# A nanobody against a Paenibacillus helix-turn-helix protein

The surface covered by this nanobody was mostly helical, a stretch of aliphatic and aromatic side chains bordered by glutamates and short loops. It belonged to a helix-turn-helix domain-containing protein from an unclassified Paenibacillus, and the sequence used may represent just one domain.

Target sequence: MEETDTRGFEEEGLAQLLVKARSGEDKAILKILEIYHPEMEKLSKTIRMPKEDAMQSLRLELIEFIKNYNNK

Starting nanobody: QVQLQESGGGLVQPGGSLRLSCAASGSDSIILRMGWYRQDPGKGRELVALINFFGLTNYAGSVKGRFTISRDNAKNTVYLEMSSLKPEDTAVYYCNAKALNSGGRVQHFWGQGTQVTVSS

Backbone model:
Amino acid sequence: MEETDTRGFEEEGLAQLLVKARSGEDKAILKILEIYHPEMEKLSKTIRMPKEDAMQSLRLELIEFIKNYNNK
Amino acid sequence: QVQLQESGGGLVQPGGSLRLSCAASGSDSIILRMGWYRQDPGKGRELVALINFFGLTNYAGSVKGRFTISRDNAKNTVYLEMSSLKPEDTAVYYCNAKALNSGGRVQHFWGQGTQVTVSS
């Protein structure tokens, strides 16, 4: 239920959230998902599939990108 | 389906710069991320740089600080700005796109490859 829409926080806090998310902090991951939710919704409308299926795929891709690429 | 068109490779002296481009086209798909891989003869493809649909990036350690990946979402195009090039950067560079299709499948698409040669 807790939501944030502070734009200034998003720009500076995003770098910190990414560091925490890449270290495995679930709250940071959820926050990043909230920040990008409007962009994911926009993308979900560009493809012929059920919206919630597209949204789930987009969320999973973002989580995987955050968790898997920094350890190279 | 997604089609990738690469450009920008070539021959350059050590210390030089090149800019690679990869334009993606296709319909009924979402481009989840794009990136560049490179391959020496007799070796597997190694990751060079990735950028996802939000602009988040990741780089191989060997190119960090020298290469920059960027994207223009309006054109579905990614760029790799390569600077301070070394002979070790010589390889065929392949563009890759990871895309979600309307059937819910995630697929990878590859460009034809573009040769980068760094030699004095």

All structures and outcomes here were computed, with effects judged by a predicted interface score and never confirmed by experiment. Residues are numbered sequentially along each chain, without an antibody numbering scheme.

At the start, the binder's CDR2 loop lay across the hydrophobic stretch, while CDR1 and CDR3 reached target E61 and the loop from I47 to M49. Each variant added one mutation to the best design so far and was compared with it. Only a superior variant was carried forward.

## D to T at position 28

Binder D28, in CDR1, rested against target R48 and hydrogen-bonded to its backbone. Threonine left the score essentially unchanged. It gave up both interactions and only grazed target I47, which suggested that the link to R48 was dispensable.

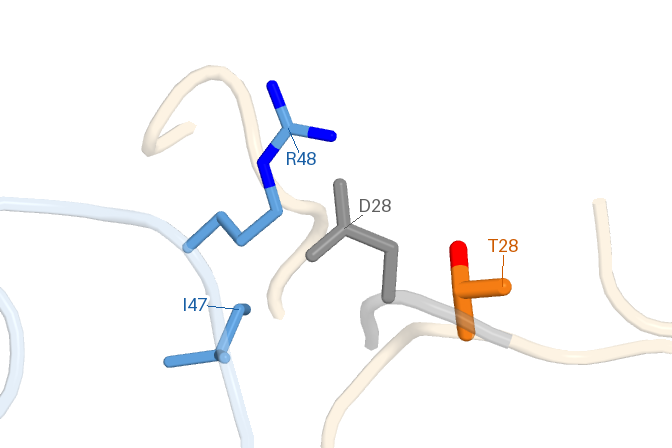
D to T at position 28 near target I47 and R48, with the old side chain gray, the new one orange and target residues blue. Each close-up shows one of several predicted models, with close polar atoms joined by dashes; the text goes by what most predictions agree on, which may be fewer bonds.

## S to W at position 102

In CDR3, binder S102 lay against target I47. The tryptophan variant was inferior by the score. Its ring sat on target R48 instead, and binder L100 lost target M49, although binder R33 gained F65. The rigid indole may have been too bulky to fit beside this loop without disturbing its neighbors.

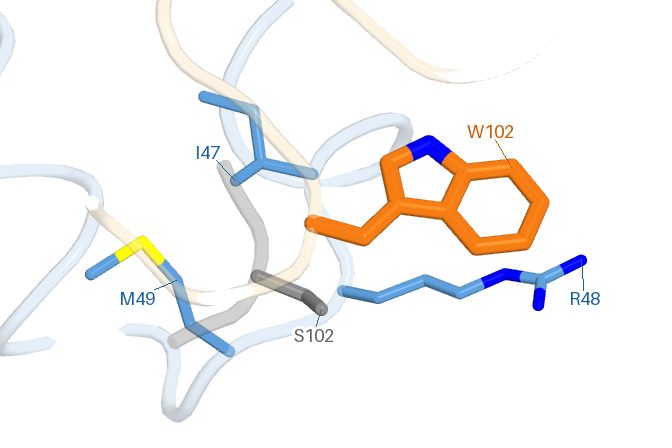
S to W at position 102, with target I47, R48 and M49.

## S to Q at position 102

The same serine, touching target I47, was next changed to glutamine. This made no appreciable difference. Q102 kept the contact and hydrogen-bonded to the backbone of target T46 and R48, while binder R33 and L50 lost interactions with target Y69. A flexible polar side chain seemed to fit, with gains and losses perhaps cancelling.

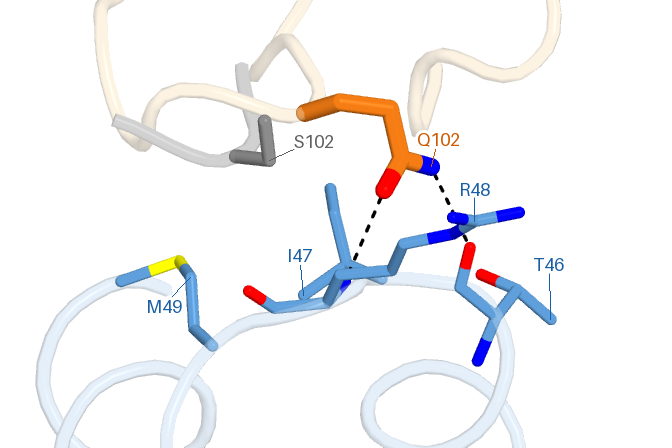
S to Q at position 102 beside target T46 to M49.

## I to F at position 30

Binder I30, in CDR1, nestled against target L43 and I47. With phenylalanine there, the variant scored about level. The ring kept those partners and reached target L58, while binder R33 traded its hydrogen bond to target Y69 for contact with F65. Either hydrophobic side chain apparently suited this patch.

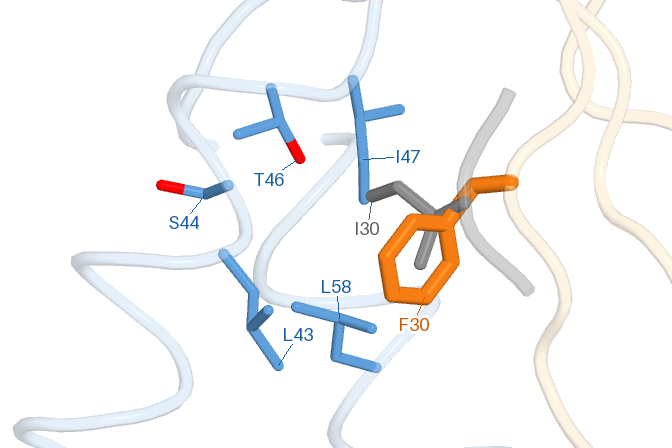
I to F at position 30, with target L43, I47 and L58.

## F to L at position 53

The ring of binder F53, in CDR2, met target L43 and L58. Leucine was expected neither to help nor to hurt. It retained only L43, and other binder residues lost interactions with target Y69 and L18. The contacts did not explain why these losses cost so little.

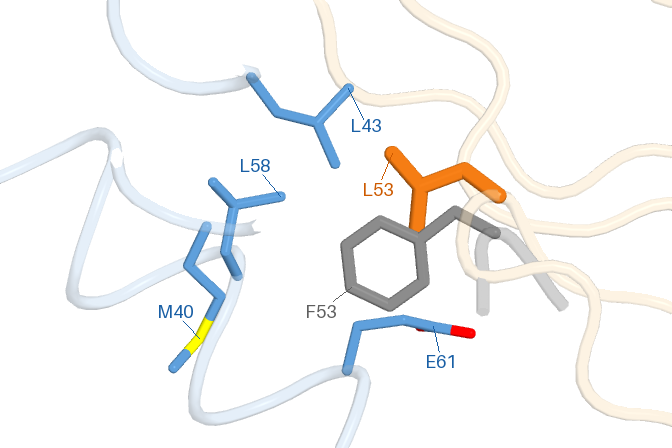
F to L at position 53, near target M40, L43, L58 and E61.

## L to I at position 50

Binder L50 leaned on the rings of target F65 and Y69. The score hardly moved with isoleucine. The same partners remained in contact, as might be expected for an isomer of similar size and hydrophobicity.

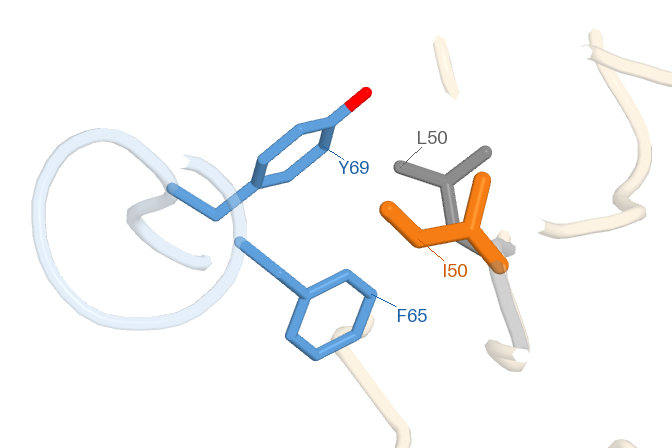
L to I at position 50 beside target F65 and Y69.

## N to I at position 58

Binder N58, in CDR2, touched target Y69 and hydrogen-bonded to its backbone. The isoleucine variant was on a par with the best design so far. I58 lay against target F65 and N68, and binder R33 and L50 also lost interactions with Y69. New nonpolar contact with F65 may have offset these losses.

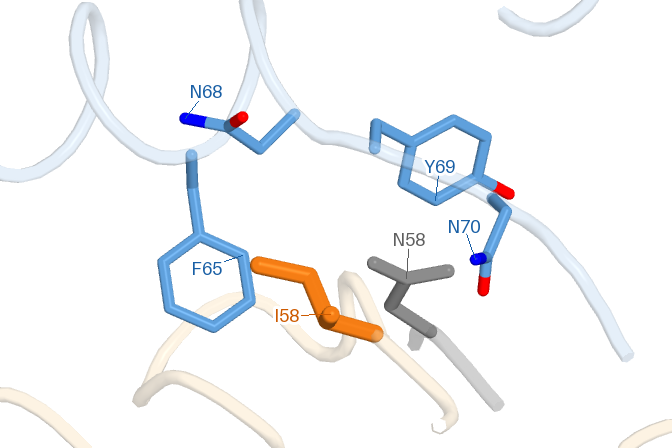
N to I at position 58, with target F65 and N68 to N70.

## S to F at position 29

Binder S29, in CDR1, only brushed target I47. Phenylalanine was superior by the score, and this variant became the best design so far. The ring itself made just glancing contact with target T46 and I47. Elsewhere, binder I30 gained target L58 and binder R33 gained F65, while binder F54 lost E39. The benefit may therefore have been indirect, through a change in how CDR1 sat.

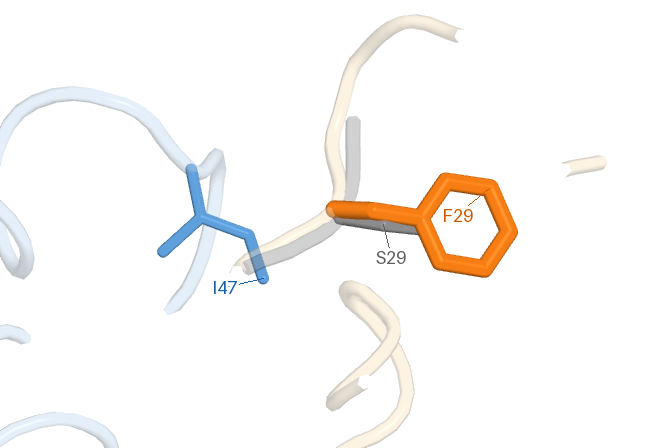
S to F at position 29 near target I47.

## H to N at position 108

Binder H108, in CDR3, had no persistent contact with the target. Asparagine, introduced alongside F29, had no clear effect. It too stayed off the surface, which probably explained the indifference. Binder S102 regained target I47, and binder I30 lost L58.

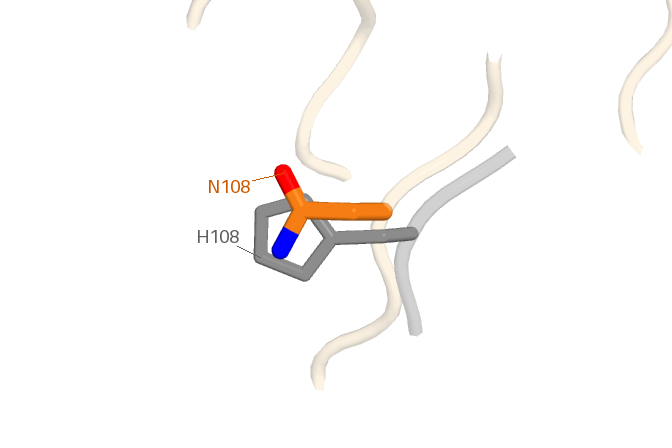
H to N at position 108, with no target residue close enough to draw.

## K to H at position 98

Binder K98, in CDR3, lay along target E61 and formed salt bridges with E61 and E64. The mutation to histidine was expected to hurt. H98 made no lasting contact, and binder R33, L50 and N58 lost interactions with target Y69. Shorter than lysine and largely uncharged at neutral pH, histidine probably could neither reach nor complement the glutamates.

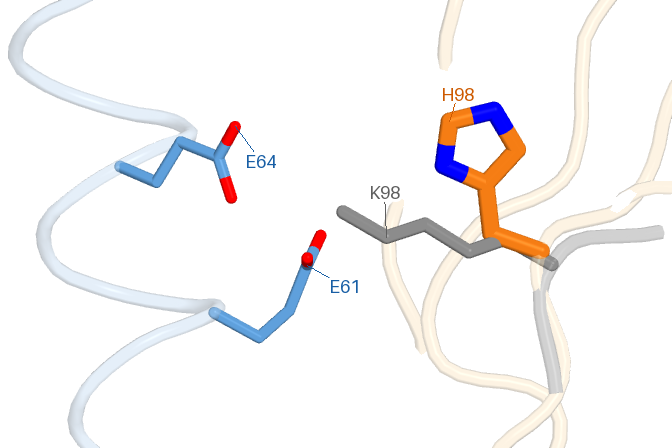
K to H at position 98, with target E61 and E64.

## N to V at position 58

Binder N58 still touched target Y69 and bonded to its backbone when valine replaced it. By the score, this variant was inferior. V58 contacted target F65 and Y69 without the hydrogen bond, and binder S102 picked up I47. Isoleuc­ine had shed the same bond harmlessly, though before F29 was present, so that loss alone was an unconvincing explanation.

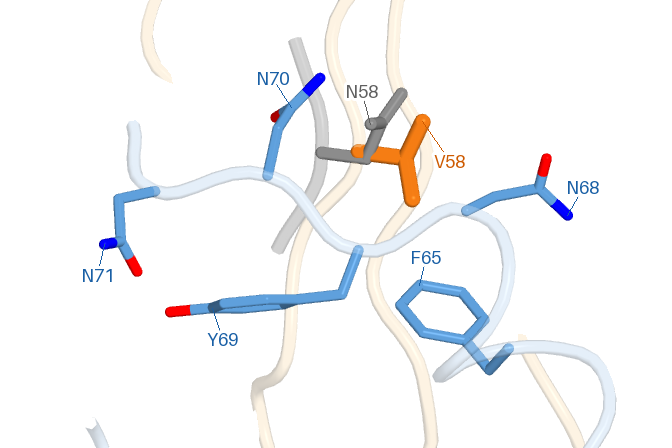
N to V at position 58 near target F65 and N68 to N71.

## L to Y at position 56

Binder L56, in CDR2, fitted against target L18 and F65. Tyrosine proved far inferior by the score. It kept both partners, added target L14, Y36 and Y69, and hydrogen-bonded to Y36. However, binder R33 lost its packing against Y69, and binder N58 its bond to that residue's backbone. The larger, more polar side chain may have crowded a site suited to leucine, despite touching more of the target.

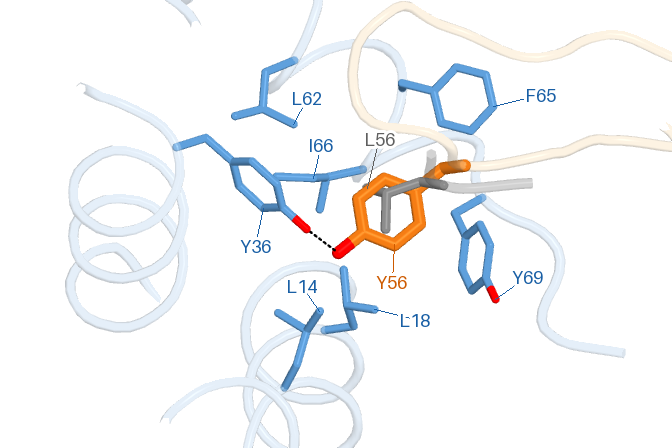
L to Y at position 56 among target L14, L18, Y36, F65 and Y69.

## N to S at position 58

Binder N58, with its contact and backbone bond to target Y69, was then shortened to serine. The result was effectively a tie. S58 still touched Y69 but lacked the bond, further evidence that the bond was optional. Why valine alone fared worse remained unexplained.

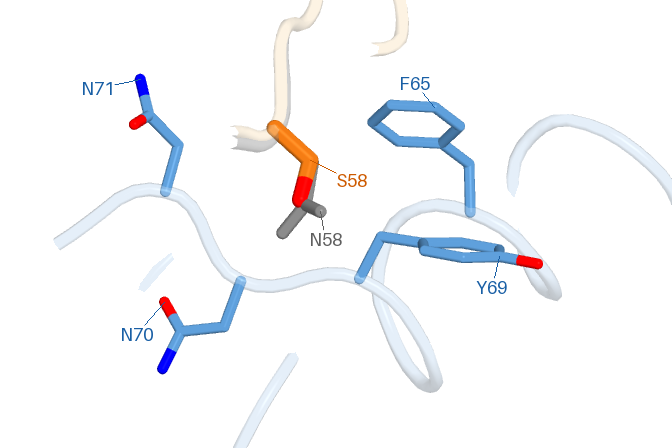
N to S at position 58, with target F65 and Y69 to N71.

## F to V at position 54

Binder F54, in CDR2, contacted target Y36, M40 and L62. Valine was expected to help, and it joined F29 in the best design so far. V54 touched target Y36 and E39, while neighboring binder F53 gained target L62 and binder S102 regained I47. Removing one of two adjacent rings may have let the other settle more fully onto the hydrophobic surface.

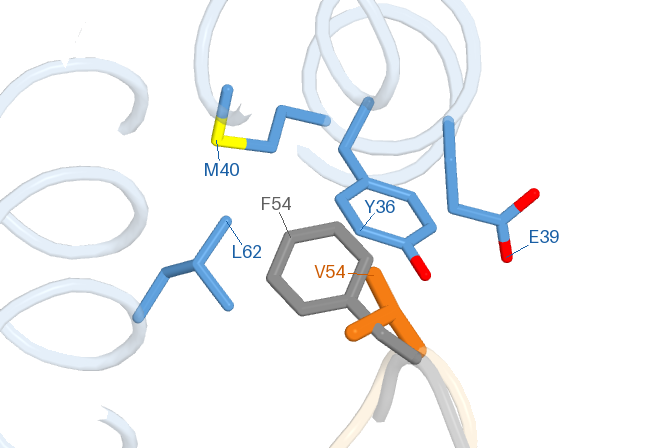
F to V at position 54, with target Y36, E39, M40 and L62.

## H to N at position 108, alongside F29 and V54

Binder H108 still lacked a stable target partner when asparagine was tried again. The score remained much the same. N108 likewise stayed clear of the target. Binder I30 exchanged target L58 for L43, and binder S102 lost I47, shifts that apparently mattered little.

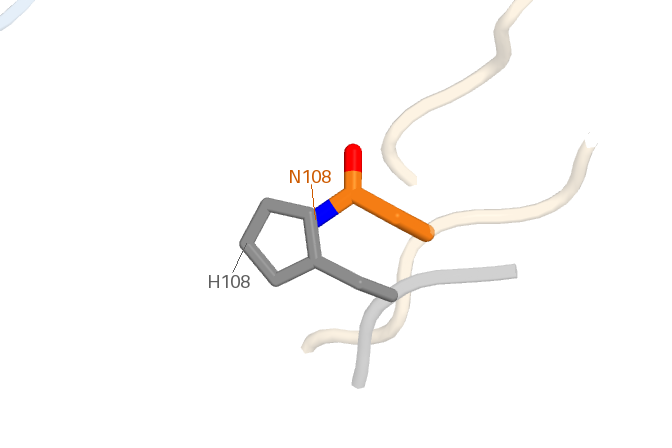
H to N at position 108, again with no target residue near enough to show.

## F to W at position 53

Binder F53 now spanned target M40, L43, L58, E61 and L62. Tryptophan was neither superior nor inferior by the score. It added target Y36 and E39 and a hydrogen bond to the backbone of L58. Other binder residues gained contacts too, although framework L47 lost target Y69. The site seemed to have room for a larger ring without rewarding it.

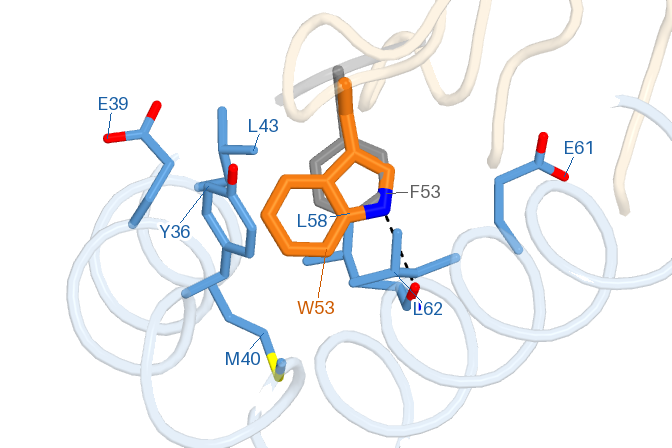
F to W at position 53 among target Y36, E39, M40, L43, L58, E61 and L62.

## L to N at position 32

In CDR1, binder L32 rested on target E61. Asparagine brought no real change in the score. It kept that contact, and binder I30 gained target L43. Beside a charged residue, leucine's hydrophobicity was probably unnecessary.

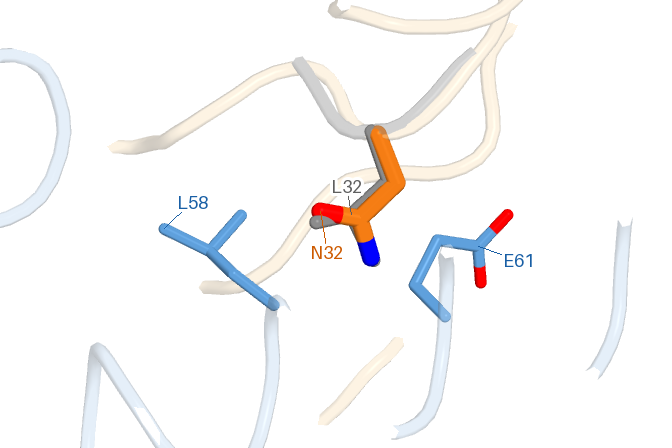
L to N at position 32 beside target L58 and E61.

## D to T at position 28, alongside F29 and V54

Binder D28 still lay against target R48 and bonded to its backbone. Threonine again scored about even. It merely skimmed target I47, and binder I30 lost target L58. The R48 link thus appeared expendable in both settings.

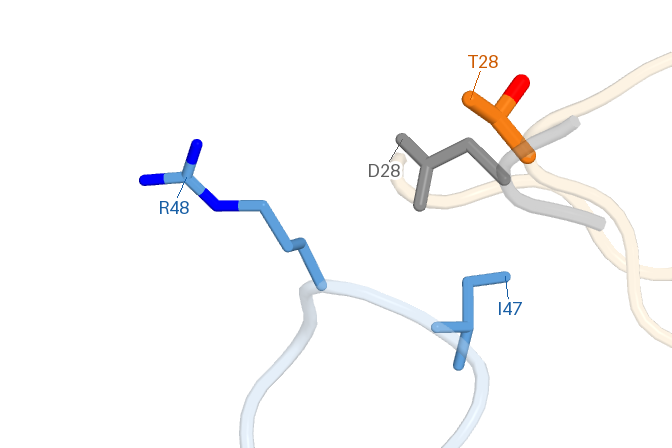
D to T at position 28, with target I47 and R48.

## The resulting design

The best design overall carried two mutations, S to F at position 29 and F to V at position 54. It was far superior to the start by the score, and its interface was predicted with confidence.

Final nanobody: QVQLQESGGGLVQPGGSLRLSCAASGSDFIILRMGWYRQDPGKGRELVALINFVGLTNYAGSVKGRFTISRDNAKNTVYLEMSSLKPEDTAVYYCNAKALNSGGRVQHFWGQGTQVTVSS

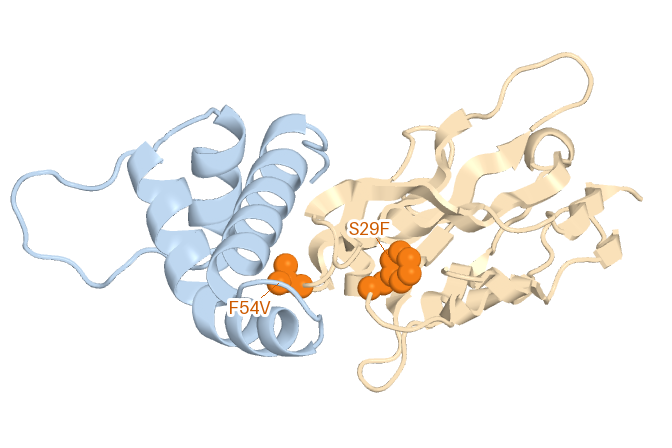
The whole final complex, with the target pale blue, the binder pale orange and the side chains that differ from the start as orange spheres.

## What the predictions favored

The modelled interface centered on hydrophobic contact from CDR2. Binder position 53 covered the patch around target M40, L43, L58 and L62, and accepted leucine, phenylalanine or tryptophan in the settings tried. The predictions preferred compact valine to phenylalanine beside it at position 54, and leucine to tyrosine at position 56, facing target L18 and F65. Leucine or isoleucine at binder position 50 served against target F65 and Y69, which binder R33 also engaged.

Around this core, the predictions favored a long, positive side chain at binder position 98, lysine, to meet target E61 and E64. They also favored phenylalanine over serine at position 29, probably for an indirect reason. Binder positions 28, 30, 32 and 108 tolerated the alternatives tried.

The mutations to avoid, by the score, were tyrosine at binder position 56 above all, then histidine at 98, tryptophan at 102 and, for unclear reasons, valine at 58. Extra contacts or hydrogen bonds alone did not improve predicted binding, which seemed to depend more on side chains sized to fit the surface and their neighbors.